# Mutations in a minibinder against an Apea-like HEPN domain protein

The binder covers a largely helical surface of the Apea-like HEPN domain-containing protein from Tumebacillus avium, where hydrophobic side chains lie among charged and polar ones. All structures and effects described here are computed, and none has been measured in the laboratory.

Target sequence: MYENKIYIAPNYTLDECKQLFFNLTVSSDNDTWEEALEIFSDRMDARFFDAIQLLLEQCHRKGQQWQHNLSFSIMALNCLLIETLQQFYEGLESTPSRRNQDAFRKFLRRSVHFNFPRAIADQFYGKIRCGILHQAETKDNVALSFTNFGPMVEYTEHGWLVFNVNYVTEALIKEYVDYCNRLRLSSETELRQNFINKMIYITTKANSQNAQVFPRRP

Starting binder, 91 residues: MKYNPAKIFKILLLVRGIEPEDLVGKTVKVGSFSFTGDLLVKSVRKEGKRYIIEAISEEKEKVKVILDFENKKIVLVRDGEKEEPAAHMIL

Folding the sequences together gives this model.
């Protein structure tokens, strides 16, 4: 007899994650938190970083034409990652659509790796995230660059606001690494609790879907 | 394996447009359970499918970093110590 398994991450089943995350607390020992972070990183690799790596490798292999076309795809993943990380920072089940601008503003203004002025953060949301997500293009005098020089964001002399895809990606990765390292600190009780809350939601939703699709009990 | 930052570091190399061999003379930030700090990269060589980095810390300690992107592993080897997985590695 075999059974269908649900995975929270490529290497971690629903049952394994239920055992861990339903018992995880802010004061759990270092080995337990390292296991939690291993599951988290496995999931984040599968949902974001594996795809980002593949797209970047194609940009390097195929040259400038592919850099232009793939920049939109990379930025779409970056926008989804921003939204996801902000939900983890806040311990949110989801972000209601009317709150997405606020979520992006909070993330982009608070991260030391971005530290965007409010106007730039709001332009990123309105012209990059909303443009790419709804129309597969940026909006109005906002563009993407893929250079390995210059600033992450700048106004050109012609009034275009340009975001560098490489440097936005780099800043996101540094923020992700910082997030993971902060979770390793037992003093980060609020951050740890928010992570636990988010992982419990993820696990609980997968468990409910398992009961709906595969009603047989273990 | 425990936590594995190899994917993240590979992406950082890609966004900078460099290969592991280009790290010579650059500083990387590395953390593990027993070590956290900046490493000045002195040499990089490829051994099979792995990259072997010889580096020096701010305290002049020799630290070897083994990058194995195929197996998604970054490990530190410090003088007299057992191999230890990296918790992070960034530029």
């Amino acid at each position: 007899m075999y059974e269908n398994k649900i995975y929270i991450a490529p290497n971690y089943t629903l049952d394994e994650c239920k055992q861990l995350f339903f018992n995880l607390t802010v004061s759990s020992d270092n080995d337990t938190w390292e296991e939690a972070l291993e599951i988290f990183s496995d999931r984040m690799d599968a949902r974001f970083f594996d795809a980002i790596q593949l797209l970047l490798e194609q940009c390097h292999r195929k040259g400038q034409q592919w850099q232009h076309n793939l920049s939109f795809s990379i930025m779409a993943l970056n926008c989804l990652l921003i939204e996801t990380l902000q939900q983890f920072y806040e311990g949110l089940e989801s972000t209601p659509s009317r709150r997405n601008q606020d979520a992006f503003r909070k993330f982009l203004r608070r991260s030391v790796h971005f530290n965007f002025p409010r106007a730039i953060a709001d332009q990123f949301y309105g012209k990059i995230r909303c443009g790419i997500l709804h129309q597969a293009e940026t909006k109005d005098n906002v563009a993407l660059s893929f250079t390995n020089f210059g600033p992450m964001v700048e106004y050109t002399e012609h009034g275009w606001l340009v975001f560098n895809v490489n440097y936005v990606t780099e800043a996101l990765i540094k923020e992700y690494v910082d997030y993971c390292n902060r979770l390793r600190l037992s003093s980060e009780t609020e951050l740890r609790q928010n992570f636990i809350n988010k992982m419990i939601y993820i696990t609980t939703k997968a468990n409910s879907q398992n009961a709906q699709v595969f009603p047989r009990r273990p | 394996m425990k936590y594995n930052p190899a994917k993240i570091f590979k992406i950082l190399l890609l966004v900078r447009g460099i290969e592991p061999e280009d790290l010579v003379g650059k500083t990387v930030k590395v953390g593990s359970f027993s070590f956290t700090g900046d490493l000045l990269v002195k040499s990089v060589r490829k051994e099979g499918k792995r990259y072997i980095i010889e580096a020096i810390s701010e305290e002049k300690e020799k630290v070897k970093v083994i990058l194995d992107f195929e197996n998604k592993k970054i490990v530190l080897v410090r003088d007299g110590e057992k191999e230890e997985p990296a918790a992070h590695m960034i530029l």

Mutations always refer to the binder. Each design is built on and compared with the reference, the best design up to that point, which is initially the starting binder.

## Ile8Phe/Val15Ile

Ile8Phe/Val15Ile is predicted to impair binding and is not kept. Both positions lie in the binder's first helix. Phe8 adds target Ile173 to the existing contacts with Phe49 and Tyr176, while Ile15 gains target Tyr167 but loses a backbone hydrogen bond to Asn148. Binder Lys7 and Ile11 both lose contact with target Phe49, so the larger ring may crowd its neighbors.

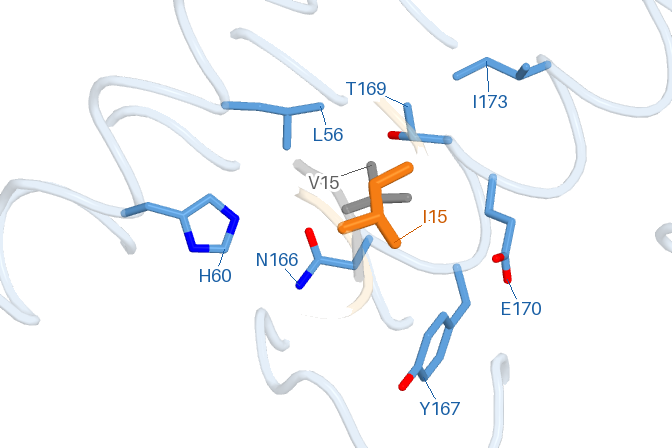
Val15Ile with target Leu56, Asn166, Tyr167, Thr169 and Glu170; in close-ups the old side chain is gray, the new one orange and the target's residues blue. Throughout, dashed lines are the polar contacts of just the one model drawn; the text counts only contacts that most of the models share.

## Lys2Tyr/Leu14Tyr

Predicted affinity decreases with Lys2Tyr/Leu14Tyr, and the reference stands. Position 2, in the binder's N-terminal loop, only grazes target Glu38 in either form. In the helix, Tyr14 keeps the leucine's contacts with target Leu56, Glu57 and His60 and adds a hydrogen bond to Glu57, while binder Lys7 loses one to target Gln53. These changes offer no clear explanation.

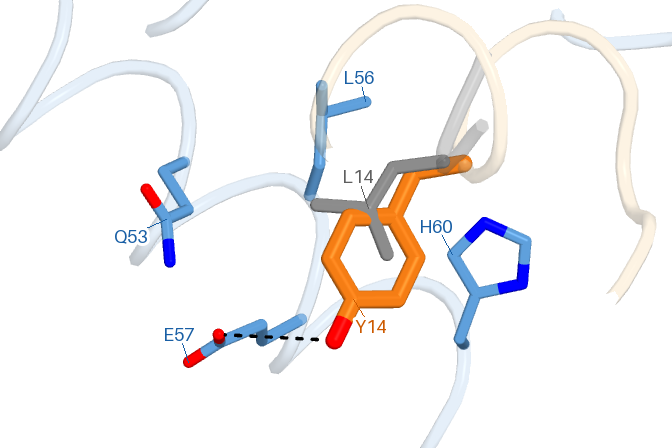
Leu14Tyr with target Gln53, Leu56, Glu57 and His60.

## Ile8Leu/Val15Leu

Ile8Leu/Val15Leu is predicted to stabilize the complex and becomes the reference. Leu8 reaches target Ile173 as well as Phe49 and Tyr176. Leu15 keeps the valine's packing against target Leu56, Asn166, Thr169 and Glu170, though not its backbone hydrogen bond to Asn148. Leucine suits a helix better than β-branched isoleucine or valine and may fit this surface more closely, but the two contributions cannot be separated.

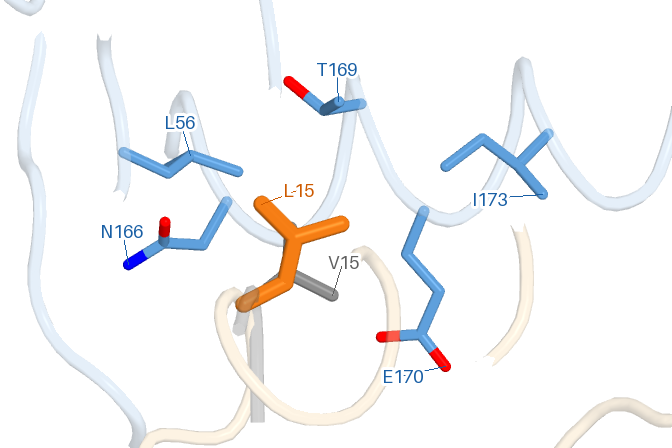
Val15Leu with target Leu56, Asn166, Thr169, Glu170 and Ile173.

## Lys10Arg/Leu91Trp

Lys10Arg/Leu91Trp leaves predicted affinity essentially unchanged, and neither mutation is adopted. Arg10, like the lysine, makes only marginal contact with target Gln53 from the helix. At the binder's C-terminus, Trp91 preserves a backbone hydrogen bond to target Lys174 and adds a hydrogen bond to Glu170, with no evident net benefit.

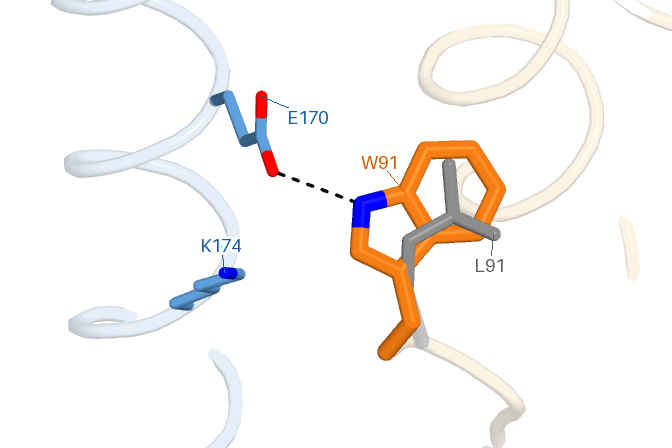
Leu91Trp with target Glu170 and Lys174.

## Met1Ser/Leu8Tyr/Leu14Lys/Leu91Gln

The predicted effect of Met1Ser/Leu8Tyr/Leu14Lys/Leu91Gln is strongly negative, so the reference is retained. Tyr8 hydrogen-bonds to target Asp45 but leaves Ile173, and Lys14 loses target Leu56 and the backbone hydrogen bond to His60. Ser1 gives up the methionine's hold on target Asn11 and Tyr12, whereas Gln91 still bonds to target Lys174 through the backbone. Weaker hydrophobic packing along the helix is a plausible cause, though no single mutation can be blamed.

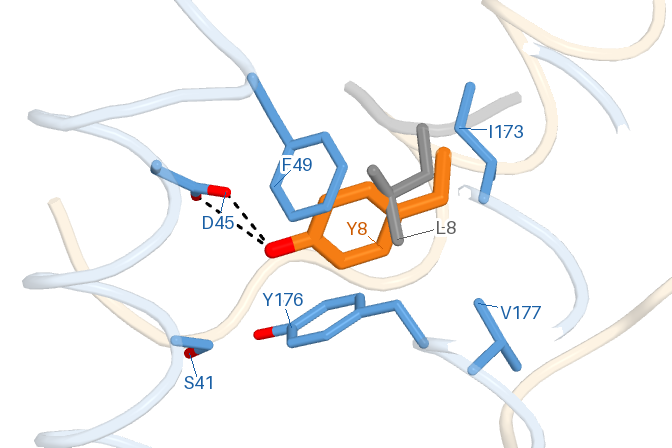
Leu8Tyr with target Asp45, Phe49, Ile173, Tyr176 and Val177.

## Lys29Tyr/His88Leu

By the model, Lys29Tyr/His88Leu is less likely to bind, and it is set aside. Position 29, in the binder's first strand, has no persistent target contact before or after. His88, in the sixth strand, rests on target Val177 and hydrogen-bonds to Asn181; leucine does neither. Binder Met89 now meets target Lys174 and Val177 while Leu91 loses its backbone bond, suggesting that the C-terminal segment shifts without the histidine.

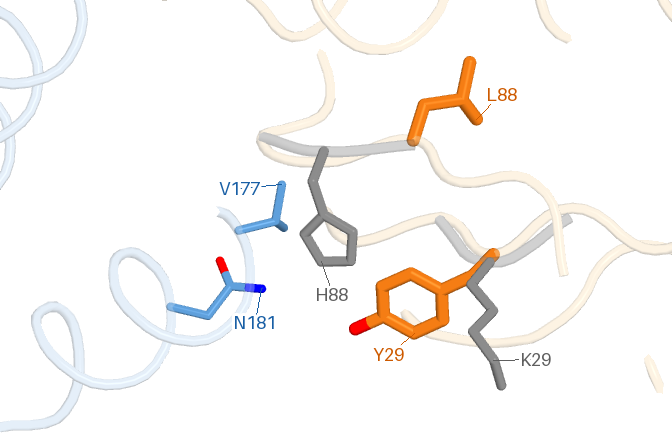
His88Leu and Lys29Tyr, with target Val177 and Asn181.

## Met1Leu/Tyr3Leu/Lys7Phe/Ile11Val

Predicted affinity falls sharply with Met1Leu/Tyr3Leu/Lys7Phe/Ile11Val, which is not carried forward. In the helix, Phe7 lies across target Asp45, Phe49, Asp50 and Gln53 but cannot form the lysine's salt bridge with Asp50. The shorter Val11 no longer reaches target Phe49. In the loop, Leu1 moves to target Glu34 and Leu3 leaves target Ser41. Placing an uncharged ring against acidic residues probably contributes to the loss.

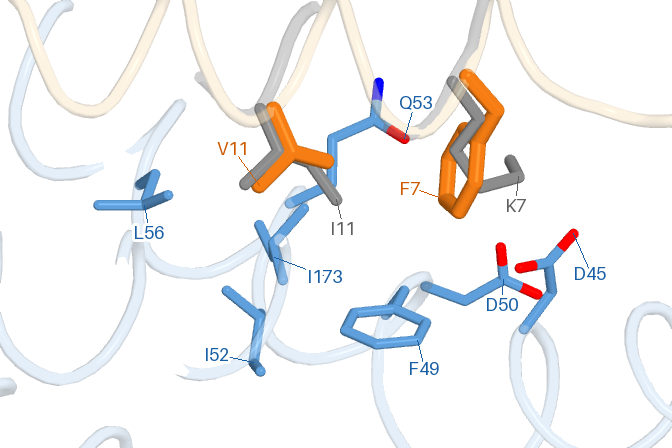
Ile11Val and Lys7Phe with target Asp45, Phe49, Asp50, Gln53 and Ile173.

## Asn4Gly/Leu14Glu

Asn4Gly/Leu14Glu is predicted to destabilize the complex and is discarded. Gly4 removes only a glancing loop contact with target Asp45. Glu14 abandons the leucine's contacts with target Leu56 and His60 and brings a negative charge close to Glu57. Lost packing and repulsion at position 14 seem the likelier cause, although glycine may also loosen the loop.

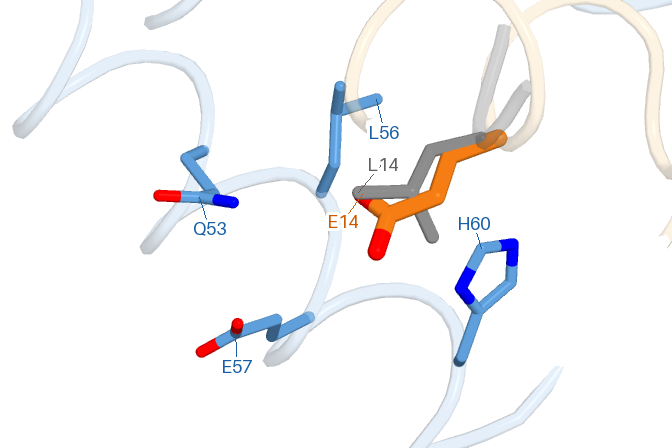
Leu14Glu with target Gln53, Leu56, Glu57 and His60.

## His88Gln/Leu91Gly

His88Gln/Leu91Gly is predicted to impair binding severely, leaving the reference in place. Gln88 scarcely reaches target Val177 and, although polar, does not reproduce the histidine's hydrogen bond to Asn181. Gly91 loses the backbone hydrogen bond to target Lys174, perhaps because it makes the terminus more mobile. Together the mutations appear to loosen the binder's C-terminal attachment.

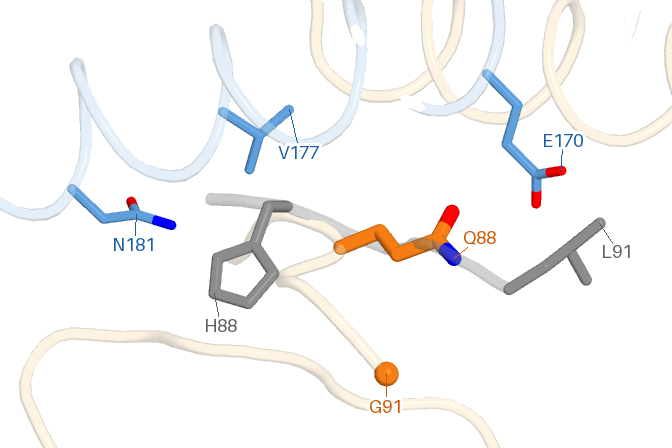
His88Gln and Leu91Gly with target Glu170, Val177 and Asn181.

## Lys7Met/Ile11Val

For Lys7Met/Ile11Val the predicted effect is negative, and the pair is dropped. Methionine resembles lysine in shape but has no charge, and Met7 trades target Asp45 and the Asp50 salt bridge for packing against Gln53. Val11 again keeps target Gln53 and Ile173 but falls short of Phe49. Either loss could account for the result.

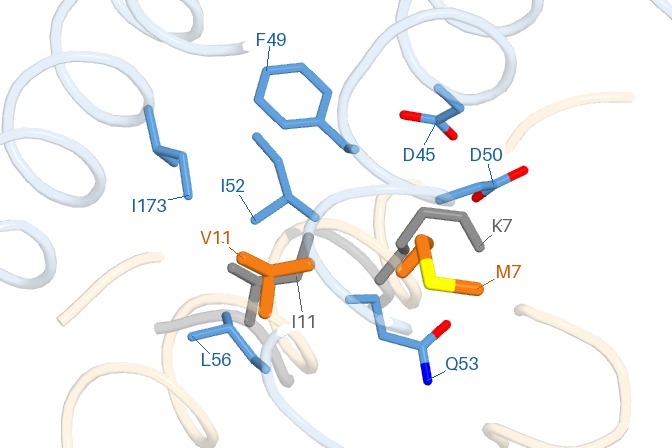
Ile11Val and Lys7Met with target Asp45, Phe49, Asp50, Gln53 and Ile173.

## Lys7Phe/Leu12Asn

The model finds Lys7Phe/Leu12Asn much less likely to bind, so the reference is unchanged. Phe7 once more forfeits the salt bridge with target Asp50. In the same helix, Asn12 replaces the leucine's packing against target Glu170 and Ile173 with a hydrogen bond to Glu170, and binder Leu8 also loses target Ile173. An exposed hydrogen bond is probably poor compensation for uncovering this hydrophobic residue.

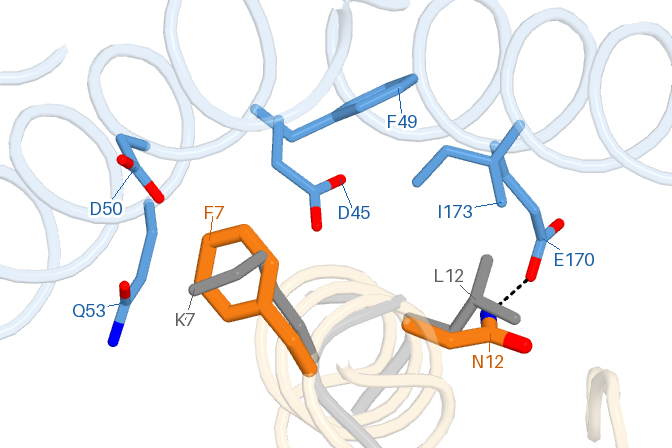
Lys7Phe and Leu12Asn with target Asp45, Phe49, Asp50, Glu170 and Ile173.

## Tyr3Arg/Lys7Arg/Leu15Ile/Leu91Gln

Tyr3Arg/Lys7Arg/Leu15Ile/Leu91Gln lowers predicted affinity and is not retained. Arg3 forms a salt bridge with target Glu38 but approaches the like-charged Arg184. Arg7 pairs with target Asp45 and Asp50 and hydrogen-bonds to Gln53, Ile15 adds target Tyr167, and Gln91 keeps the backbone bond to target Lys174. These mostly favorable-looking contacts do not explain the decrease. Repulsion at position 3 or β-branching at position 15 may play a part.

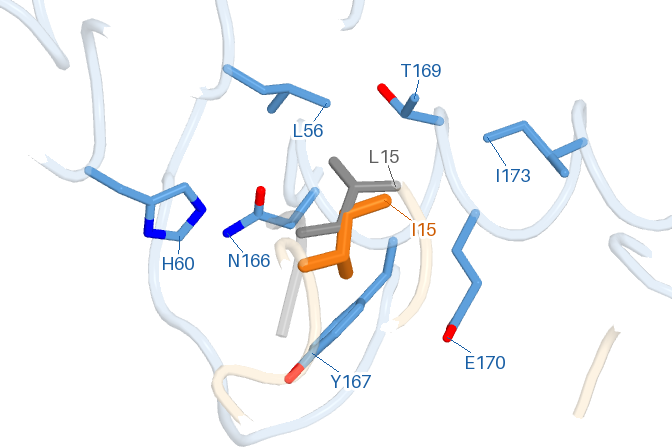
Leu15Ile with target Leu56, Asn166, Tyr167, Thr169 and Glu170.

## Met1Ala/Leu15Glu

Met1Ala/Leu15Glu is predicted to destabilize the complex greatly and is rejected. Ala1 loses the methionine's packing against target Asn11 and its backbone hydrogen bond to Tyr12. Glu15 occupies the leucine's site among target Leu56, Asn166, Thr169 and Glu170, and even hydrogen-bonds to the Glu170 backbone. Enclosing a carboxylate beside another acidic side chain is nonetheless likely to be costly.

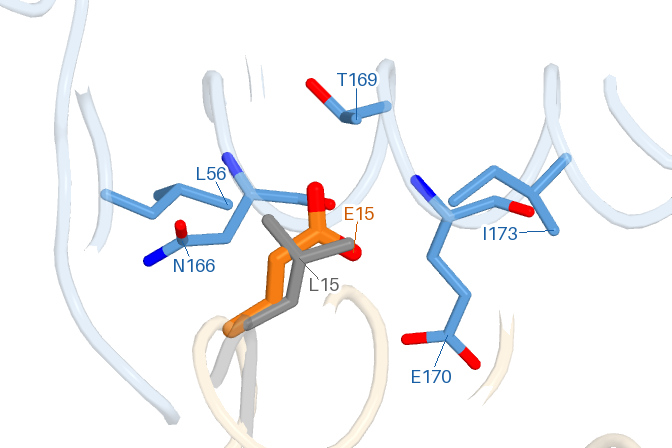
Leu15Glu with target Leu56, Asn166, Thr169, Glu170 and Ile173.

## Tyr3Arg/Lys7His/Ile90Leu/Leu91Lys

A large decrease in predicted affinity follows Tyr3Arg/Lys7His/Ile90Leu/Leu91Lys, and none of the mutations is kept. Arg3 forms a salt bridge with target Asp42, while His7 exchanges the salt bridge to target Asp50 for hydrogen bonds to Phe49, Asp50 and Gln53. Leu90, in the sixth strand, leaves target Val177, and Lys91 has no lasting contact, possibly repelled by target Lys174. Binder His88 also loses target Val177 and Asn181, so release of the C-terminal segment may outweigh the new polar bonds.

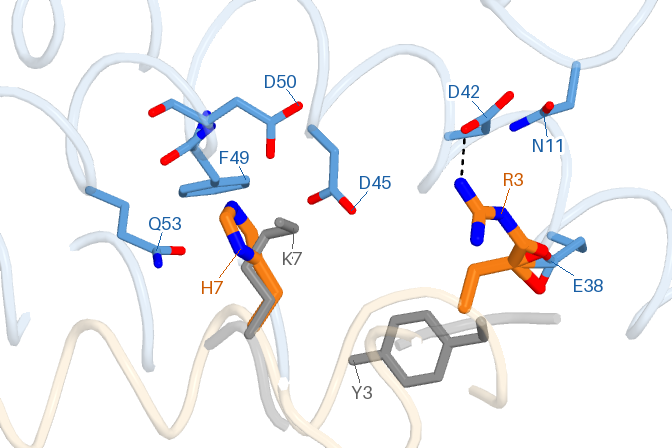
Lys7His and Tyr3Arg with target Glu38, Asp42, Phe49, Asp50 and Gln53.

## Lys2Met/Tyr3Ala

Lys2Met/Tyr3Ala is predicted to improve binding and becomes the new reference. Where Lys2 makes a backbone hydrogen bond to target Glu38, Met2 packs against Ser41, Tyr176 and Cys180. Ala3 replaces the tyrosine's packing on target Ser41 with a backbone hydrogen bond and touches Asp42, and binder Met1 gains backbone hydrogen bonds with target Glu34 and Glu38. Removing the bulky ring may let the loop settle and give Met2 access to a partly hydrophobic site, although neither mutation is tested alone.

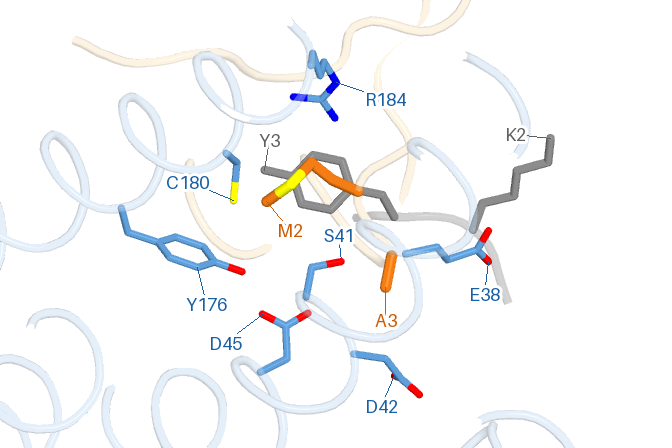
Tyr3Ala and Lys2Met with target Glu38, Ser41, Asp42, Tyr176 and Cys180.

## Lys26Met/Phe33Gln/Glu83Pro/Leu91Trp

Predicted affinity increases with Lys26Met/Phe33Gln/Glu83Pro/Leu91Trp, and all four mutations enter the reference. Position 26, in the first strand, and loop positions 33 and 83 have no consistent target contact in either form. Trp91 keeps the backbone bond to target Lys174 and both packs against and hydrogen-bonds to Glu170, while binder Ile90 regains contact with target Val177. Because Trp91 brings no gain alongside Lys10Arg, it cannot simply take the credit; the other mutations may act through the binder's fold.

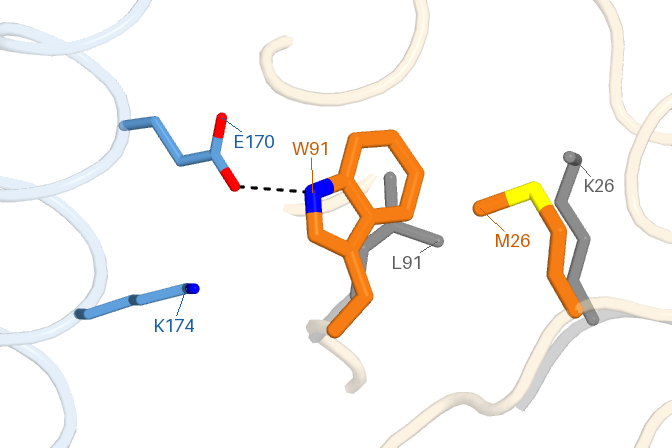
Leu91Trp with target Glu170 and Lys174.

## Ala3Asp/Leu8Met/Ile11Phe/Gly17Asp

Ala3Asp/Leu8Met/Ile11Phe/Gly17Asp is far less likely to bind, by the model, and does not replace the reference. The model cannot place this binder reliably, so its contacts are unknown. In the reference, Ala3 lies against target Asp42, Leu8 and Ile11 share target Phe49 and Ile173, and the loop residue Gly17 skims target His60. Added negative charge near an acidic surface and crowding by Phe11 are possible causes.

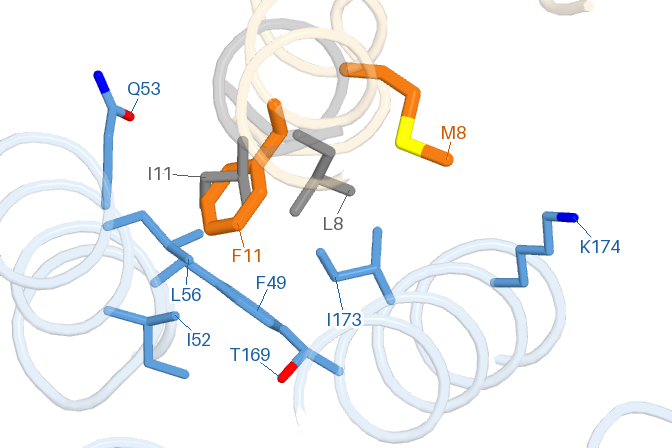
Ile11Phe and Leu8Met with target Phe49, Ile52, Gln53, Leu56 and Ile173.

## Final design

The best design combines Ile8Leu/Val15Leu, Lys2Met/Tyr3Ala and Lys26Met/Phe33Gln/Glu83Pro/Leu91Trp. Its predicted affinity is far higher than that of the starting binder, and its interface is modelled with confidence.

Final sequence: MMANPAKLFKILLLLRGIEPEDLVGMTVKVGSQSFTGDLLVKSVRKEGKRYIIEAISEEKEKVKVILDFENKKIVLVRDGEKPEPAAHMIW

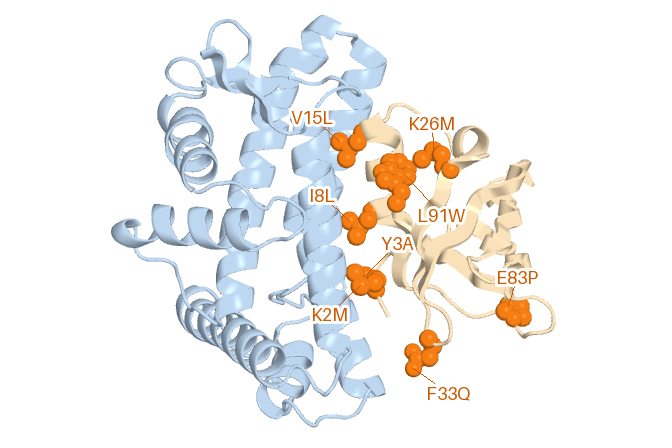
The final complex, with the target pale blue, the binder pale orange and side chains that differ from the start as orange spheres.

## What the predictions favor on this target

The predictions favor a binder helix with an aliphatic face: Leu8, Ile11 and Leu12 over target Phe49, Ile173 and Tyr176, and Leu14 and Leu15 around target Leu56. Along its edges, binder Lys7 and Arg16 form salt bridges with target Asp50 and Glu170, respectively.

Both termini extend the interface. The favored N-terminus has Met2 against target Tyr176 and Cys180 and a small residue at position 3, with backbone hydrogen bonds to target Glu34, Glu38 and Ser41. At the C-terminus, His88 and Ile90 cover target Val177, and position 91 holds a backbone bond to target Lys174, with tryptophan also reaching Glu170.

Since every mutation is tested in combination, the cautions are inferences. The predictions argue against aromatic residues at binder positions 8 and 14, acidic residues at 14 and 15, a shorter side chain at 11, a polar one at 12, glycine or lysine at 91, and replacing Lys7 or His88. Extra hydrogen bonds or salt bridges do not by themselves signal higher predicted affinity, especially when hydrophobic packing is lost.